User: What is the target?

Advisor: It is a DUF1491 family protein from an Alphaproteobacteria bacterium, possibly a single domain of it. The binder is a nanobody.

User: Here are the sequences.

Target: MSAQIPTALFVEGHLANLTAKAVSYYFIQKGNAASGLILVKITNINGRARLLVQQRDFTHDCLVWRAALEEETVEERDADAYIKRAISRDPDLWVLEIEDETLANPFEEASRIES

Starting nanobody: DVQLVESGGGSVQAGGSLRLSCAASGRISSNNIMAWFRQAPGKEREFVVAILRALDRTSYADSVKGRFTISVDNAKDTVYLQMNSLKPEDTAVYYCAAIVFGGGPSAYIQYWGLGTQVTVSS

Where does it sit?

Advisor: It covers the target's N-terminal tail, the helix from about Leu9 to Asn17, and a stretch near the C-terminus. Numbering is sequential along each chain, with no antibody scheme. Every structure and binding effect here is a prediction, since none of these binders has been made or tested.

User: What does P105D do? This CDR3 proline only grazes target Lys21.

Advisor: Predicted binding is essentially unchanged, so the starting design stays. Asp105 finds no lasting partner, and the proline probably contributes little in this pose.

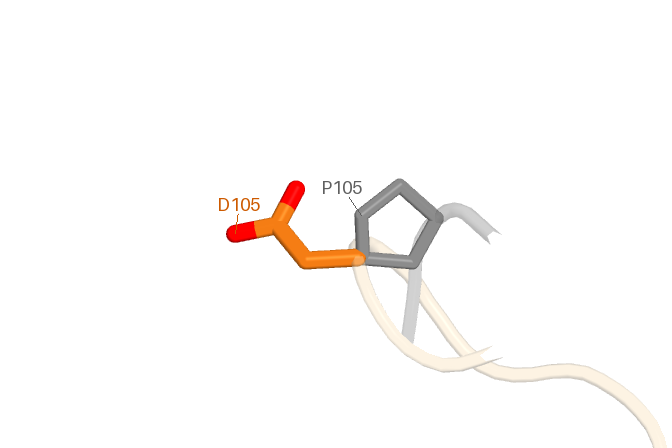
P105D, with no target residue near enough to draw; close-ups show old side chains in gray, new ones in orange and target residues in blue. In every panel, a dashed line is a polar contact in that particular model; the text follows the consensus of the predictions, so the two can differ.

User: And L52W in CDR2? The leucine rests on target Leu9, Glu12 and Gly13.

Advisor: That is a large predicted loss. Trp52 lies on target Phe10, Gly13 and His14, the pose shifts, and binder Asn31 loses its hydrogen bond to the Gly13 backbone. The indole is probably too bulky to sit this close to the helix.

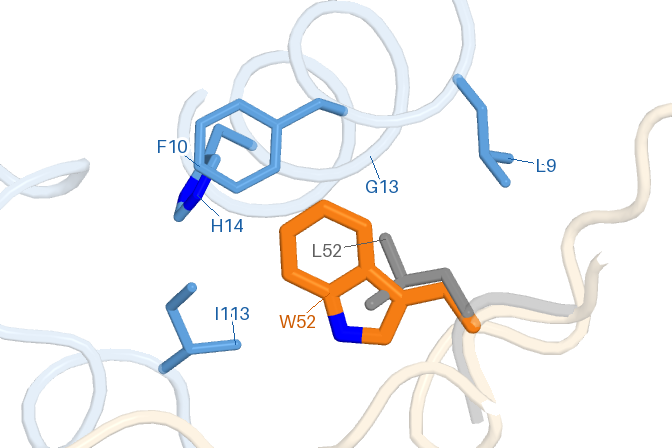
L52W with target Leu9, Phe10, Gly13 and His14.

User: What about N31L, I109T and Q110E? Asn31 in CDR1 bonds to target Gly13, while Ile109 and Gln110 in CDR3 brush target Ala110 and Glu109, respectively.

Advisor: There is no real predicted change, and the mutant is set aside. In a shifted pose, Leu31 lies against target Ala16 and makes a backbone hydrogen bond with Asn17. Thr109 has no steady partner, and Glu110 skims the target's tail. New contacts may simply offset lost ones.

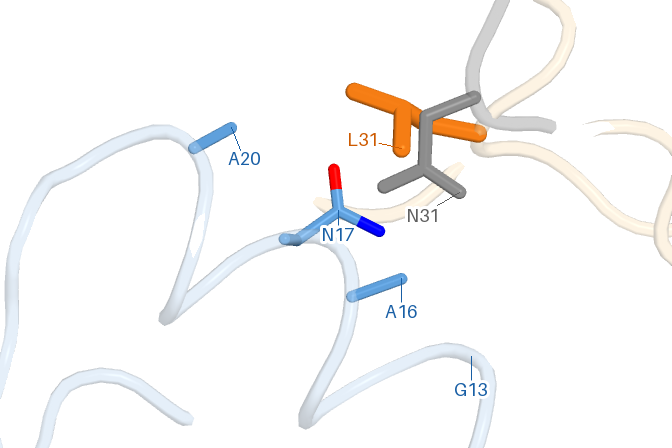
N31L with target Gly13, Ala16, Asn17 and Ala20.

User: How does A50M fare? This CDR2 alanine lightly touches target Ile5 and Leu9.

Advisor: It brings a large predicted loss, with no reliable model of the complex. The light contact may reflect a tight space that cannot take methionine.

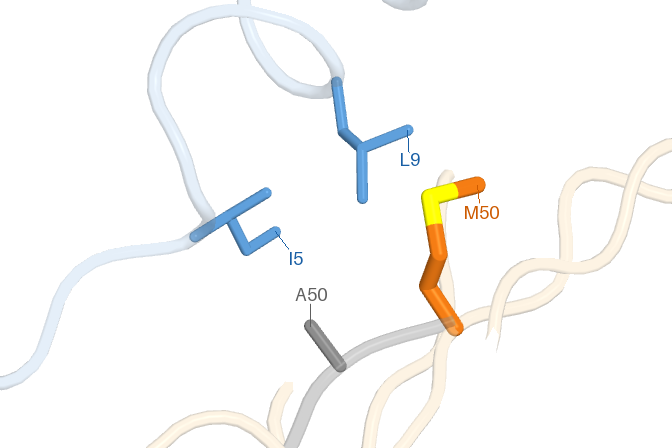
A50M with target Ile5 and Leu9.

User: Suppose L52G joins I109T and Q110E. Leu52 lies on target Leu9, Glu12 and Gly13, and the other two graze the C-terminal stretch.

Advisor: A predicted gain makes this the best design so far. The pose shifts, and Glu110 hydrogen-bonds to target Ser2 and the Ala3 backbone. Gly52 just reaches target Leu9, Thr109 holds nothing, and binder Asn31 adds a bond to target Asn17. Removing the leucine may let the binder settle against the tail, but no swap is isolated.

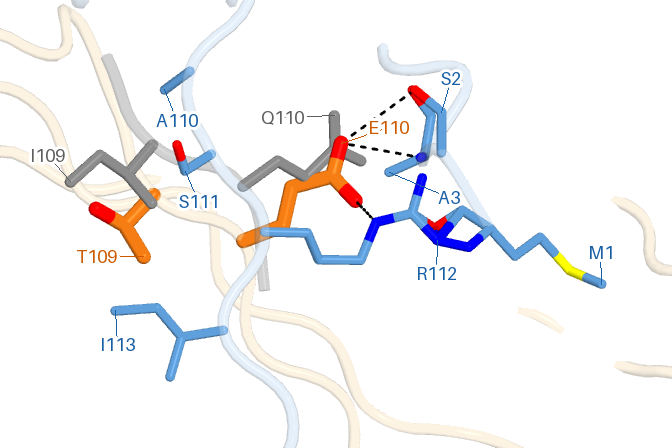
Q110E and I109T with target Met1 to Ala3 and Ala110 to Ile113.

User: From there, what of N31H, R57L and F101N? Asn31 bonds to target Gly13 and Asn17. Arg57 in CDR2 touches target Leu9 and forms a salt bridge with Glu12. Phe101 in CDR3 covers target Phe10, Gly13 and His14.

Advisor: The predicted loss is large, and no dependable pose emerges. Leucine cannot form the salt bridge, asparagine offers little hydrophobic surface, and histidine changes the hydrogen-bond geometry. Any of these could be responsible.

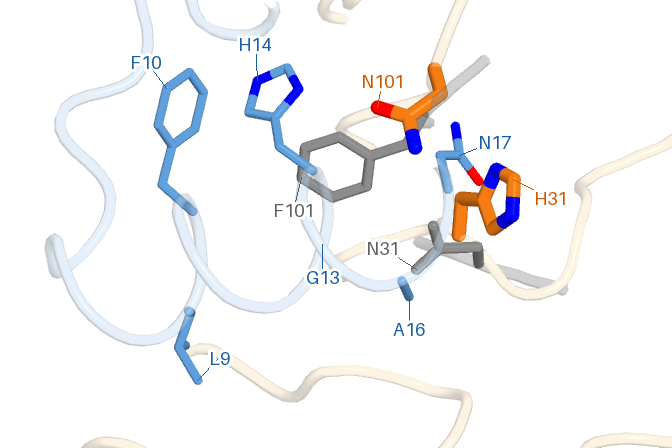
F101N and N31H with target Phe10, Gly13, His14 and Asn17.

User: Take R57K, S106N and Y111A. Arg57 meets target Leu9 and Glu12, while Ser106 and Tyr111 in CDR3 have no steady partners.

Advisor: This gives a predicted loss. Lys57 keeps the salt bridge but no longer covers target Leu9. Asn106 skims target Leu63 and Val64, and Ala111 makes no lasting contact. Preserving the charge pair is not enough, though the cost could come from any of the swaps.

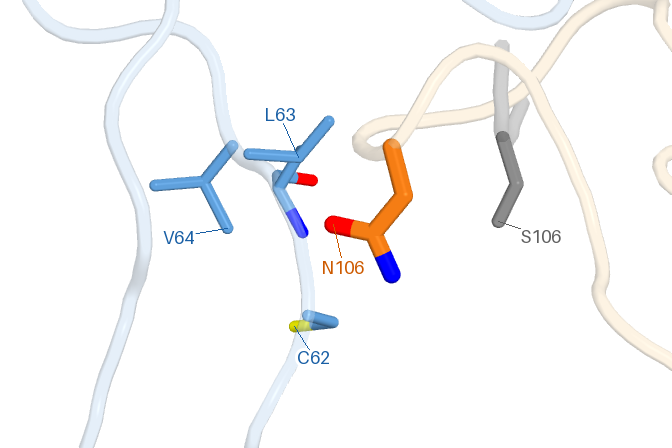
S106N with target Cys62, Leu63 and Val64.

User: And A107Q, T109N and E110Y in CDR3? Ala107 brushes target His14, Pro106 and Glu108, Thr109 is free, and Glu110 bonds to target Ser2 and Ala3.

Advisor: They come out as a large predicted loss. The pose moves, with Gln107 against target Ala110 and Asn109 only grazing that region. Tyr110 skims the tail without the glutamate's hydrogen bonds, which is one plausible cause.

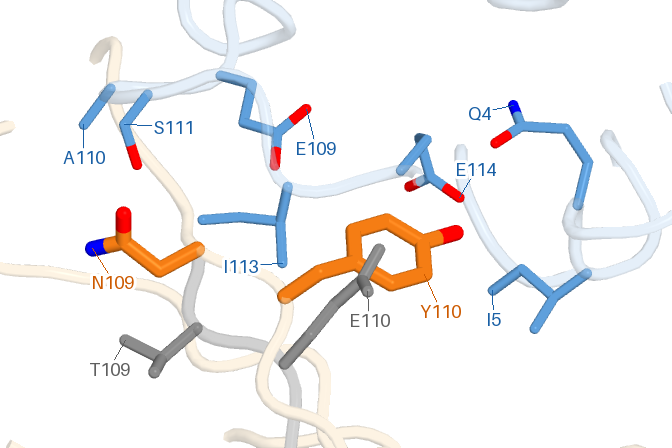
E110Y and T109N with target Gln4, Ile5, Ala110 and Ser111.

User: What happens with A50V, A54I and F101P? Ala50 grazes target Leu9, Ala54 in CDR2 sits on target Glu12, and Phe101 covers target Phe10, Gly13 and His14.

Advisor: The result is a large predicted loss, without a trustworthy pose. Branched side chains may crowd the helix, while proline removes the aromatic ring and constrains the loop. Their shares cannot be separated.

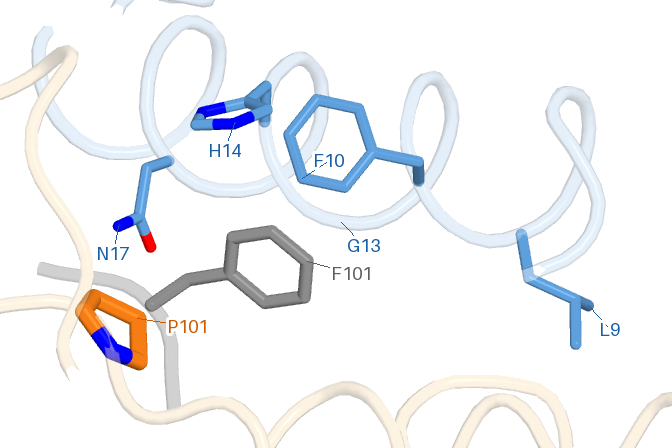
F101P with target Phe10, Gly13 and His14.

User: How about F101L, Y108S and Y111N? Phe101 has those same helix contacts, Tyr108 in CDR3 leans on target Phe10, and Tyr111 has no steady partner.

Advisor: Together they cause a large predicted loss. Leu101 keeps the helix contacts and adds a backbone bond with target Ser111, but Ser108 leaves Phe10 and merely skims the tail. Asn111 stays free, and the pose shifts. Losing the ring at binder position 108 may be part of the cost.

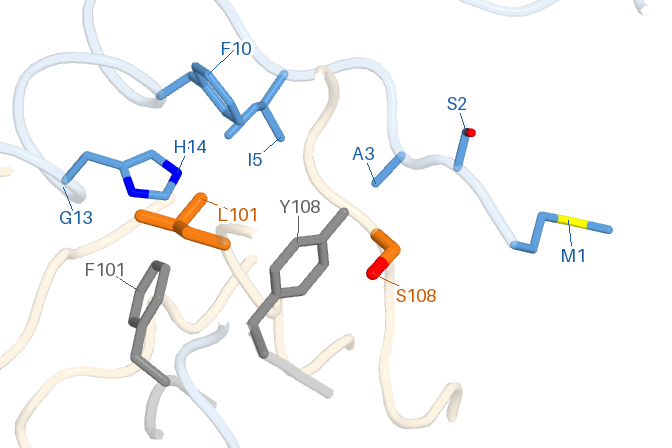
F101L and Y108S with target Met1 to Ala3, Phe10, Gly13 and His14.

User: Consider R57Q, S106K and E110P. Arg57 pairs with target Glu12, Ser106 is free, and Glu110 holds target Ser2 and Ala3.

Advisor: The predicted loss is large, and the binder cannot be placed with confidence. Glutamine gives up the charge pair and proline cannot make the glutamate's bonds, so two polar anchors probably go at once. The lysine's role is unknown.

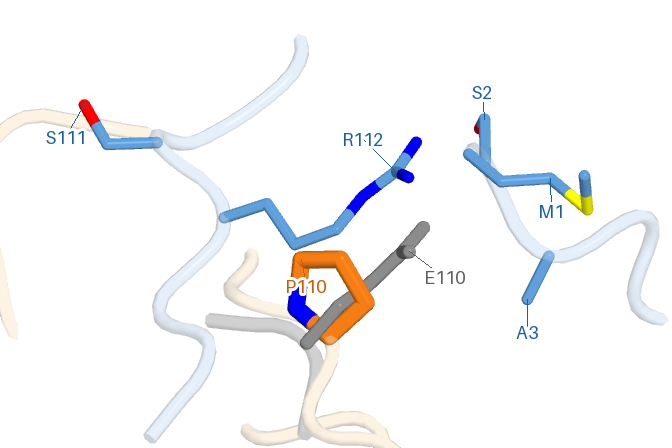
E110P with target Met1 to Ala3, Ser111 and Arg112.

User: What does Y111N do alone? The tyrosine makes no lasting target contact.

Advisor: It produces a predicted loss. Asn111 has no partner either, yet the pose shifts and binder Asn31 lets go of target Gly13. Direct contacts do not explain this; the tyrosine may support the shape of CDR3.

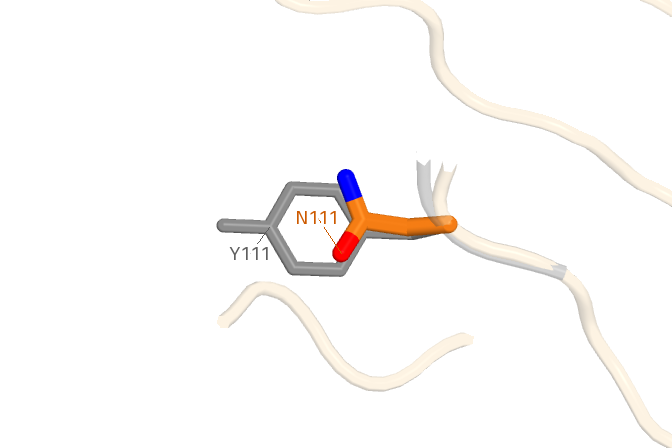
Y111N, with no target residue near enough to draw.

User: And T109D? The threonine also has no steady partner.

Advisor: The prediction stays about level, so the best design so far keeps Thr109. Asp109 is unpaired too. Elsewhere, binder Phe37 gains target Gln4 and binder Asn31 loses its bond to target Asn17. Position 109 seems fairly tolerant.

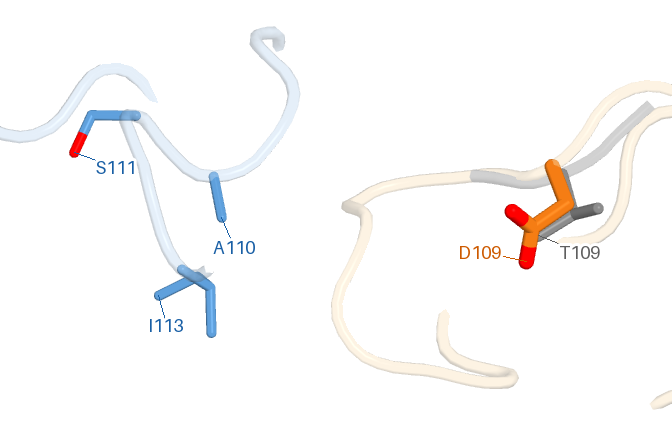
T109D with target Ala110, Ser111 and Ile113.

User: What about S106G, T109N and Y111H? None of the old residues steadily touches the target.

Advisor: That mutant shows a predicted loss. Asn109 brushes target Ser111 and the other two stay free, so contacts explain little. Replacing Tyr111 or loosening the loop with glycine could contribute.

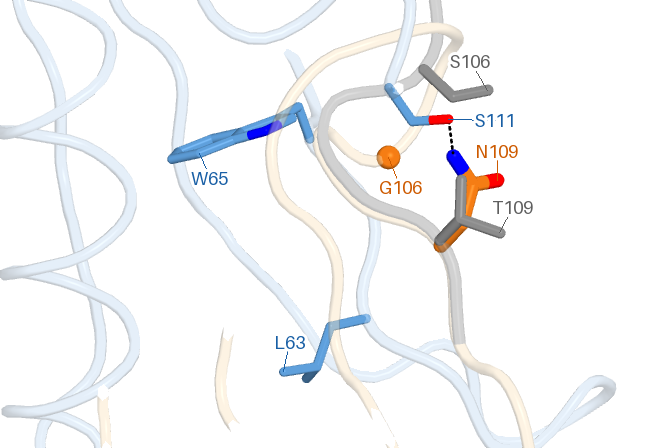
S106G and T109N with target Leu63, Trp65 and Ser111.

User: How does S106W fare? The serine has no lasting contact.

Advisor: It delivers a large predicted gain and becomes the best design so far. The pose shifts, and Trp106 nestles among target His14, Leu18, Ile38, Val40, Trp65, Leu96, Ile98, Pro106 and Phe107. Binder Tyr108 also gains a hydrogen bond to target Trp65. The indole appears to fill a hydrophobic pocket between helix and strands, which the small or polar residues tried here are poorly suited to do.

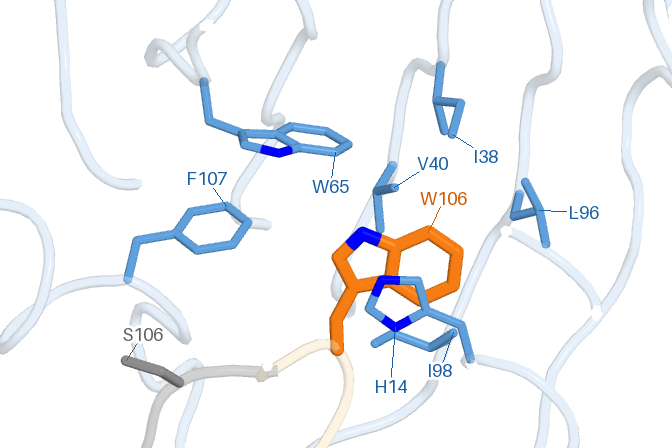
S106W with target His14, Ile38, Val40, Trp65, Leu96, Ile98 and Phe107.

User: On that design, what of N31L, G52L and R53Q? Asn31 bonds to the target's Gly13 backbone, Gly52 grazes target Leu9, and Arg53 in CDR2 is free.

Advisor: They add a predicted gain, giving a new best design so far. Leu31 rests on target Ala16, Leu52 again covers target Leu9, Glu12 and Gly13, and Gln53 stays free. Binder Gly103 gains a backbone bond with target Ser111. Better hydrophobic coverage of the helix may be the reason, though no swap earns the credit alone. Leu52 leaves in one gain and returns in another, so its value may depend on the pose.

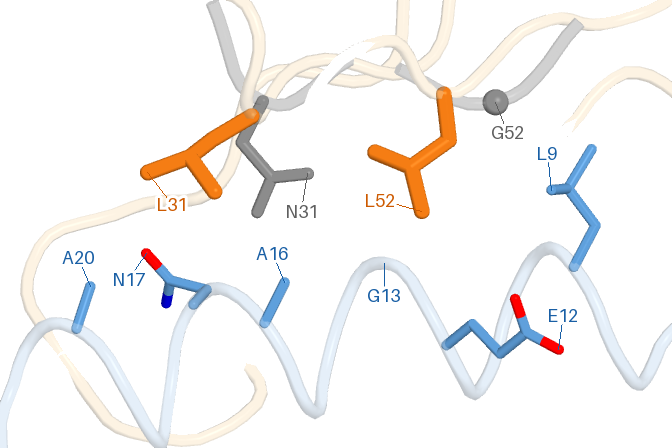
N31L and G52L with target Leu9, Glu12, Gly13, Ala16 and Asn17.

User: And L52W, P105W and E110F? Leu52 covers the helix, Pro105 now lies on target Val23 and Asp100, and Glu110 bonds to target Ser2.

Advisor: A large predicted loss follows, with no credible pose. Trp52 is costly alone in the starting design and may be so here. Trp105 could crowd the pocket's edge, and Phe110 cannot make the glutamate's hydrogen bonds.

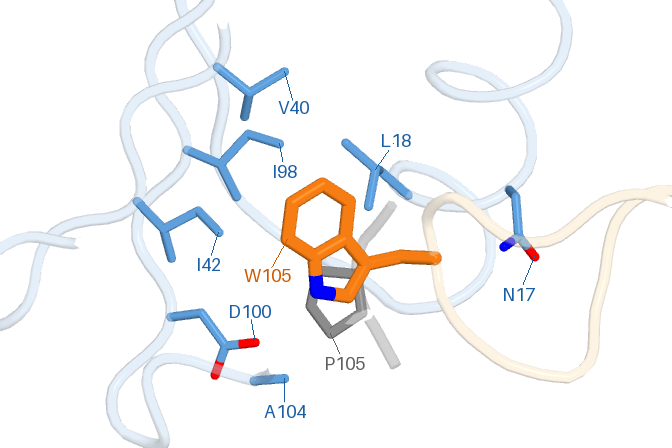
P105W with target Asn17, Leu18, Val40, Ile98 and Asp100.

User: What about I33V, G104N and Y108R? Ile33 in CDR1 touches target Ile5 and Leu9. Gly104 in CDR3 shares a backbone bond with target Ser111. Tyr108 lies against target Phe10, His14 and Phe107 and bonds to Trp65.

Advisor: These amount to a large predicted loss, with a shifted pose. Val33 keeps only target Ile5, and Asn104 loses the backbone bond. Arg108 still touches target Phe10 and bonds to the Ala3 backbone, but leaves its other partners. Each swap gives something up, so all may contribute.

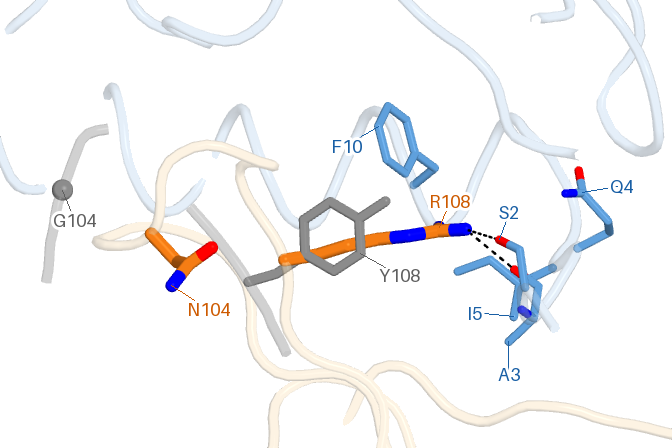
Y108R and G104N with target Ser2 to Ile5 and Phe10.

User: Which design is best overall?

Advisor: The one carrying N31L, R53Q, S106W, I109T and Q110E. It has a confidently modelled interface and a large predicted gain over the start.

Final nanobody: DVQLVESGGGSVQAGGSLRLSCAASGRISSLNIMAWFRQAPGKEREFVVAILQALDRTSYADSVKGRFTISVDNAKDTVYLQMNSLKPEDTAVYYCAAIVFGGGPWAYTEYWGLGTQVTVSS

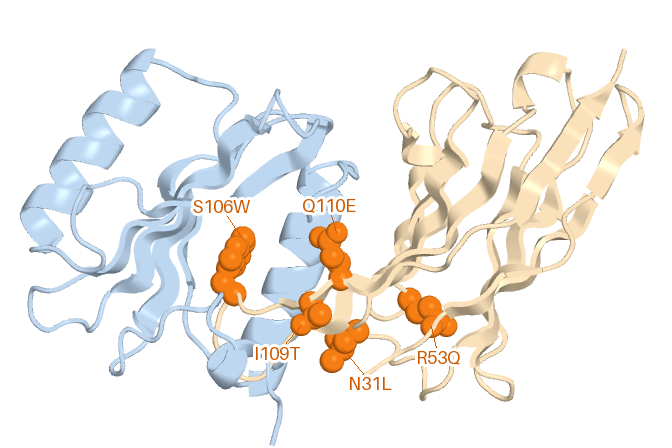
The final complex, with the target pale blue, the binder pale orange and side chains differing from the start as orange spheres.

User: So what does this target want from a binder?

Advisor: Above all, the predictions favor tryptophan at binder position 106, in the pocket lined by target Ile38, Val40, Trp65, Leu96 and Ile98. Beside it, Tyr108 supplies aromatic packing and a hydrogen bond, while Gly103 and Gly104 bond through their backbones to target Ser111.

Along the target's helix, they favor hydrophobic binder residues, namely Leu31, Ile33, Leu52 and Phe101, with Arg57 pairing with target Glu12. At the target's tail, binder Glu110 bonds to Ser2, and framework Phe37 and Phe47 provide packing. Most of these preferences rest on modelled contacts or combined swaps, so they are less certain.

Single swaps argue against methionine at binder position 50, tryptophan at 52, and replacing Tyr111 with asparagine, even though that tyrosine has no steady target contact. The predictions favor putting bulk into the pocket while keeping side chains modest where CDR2 meets the helix.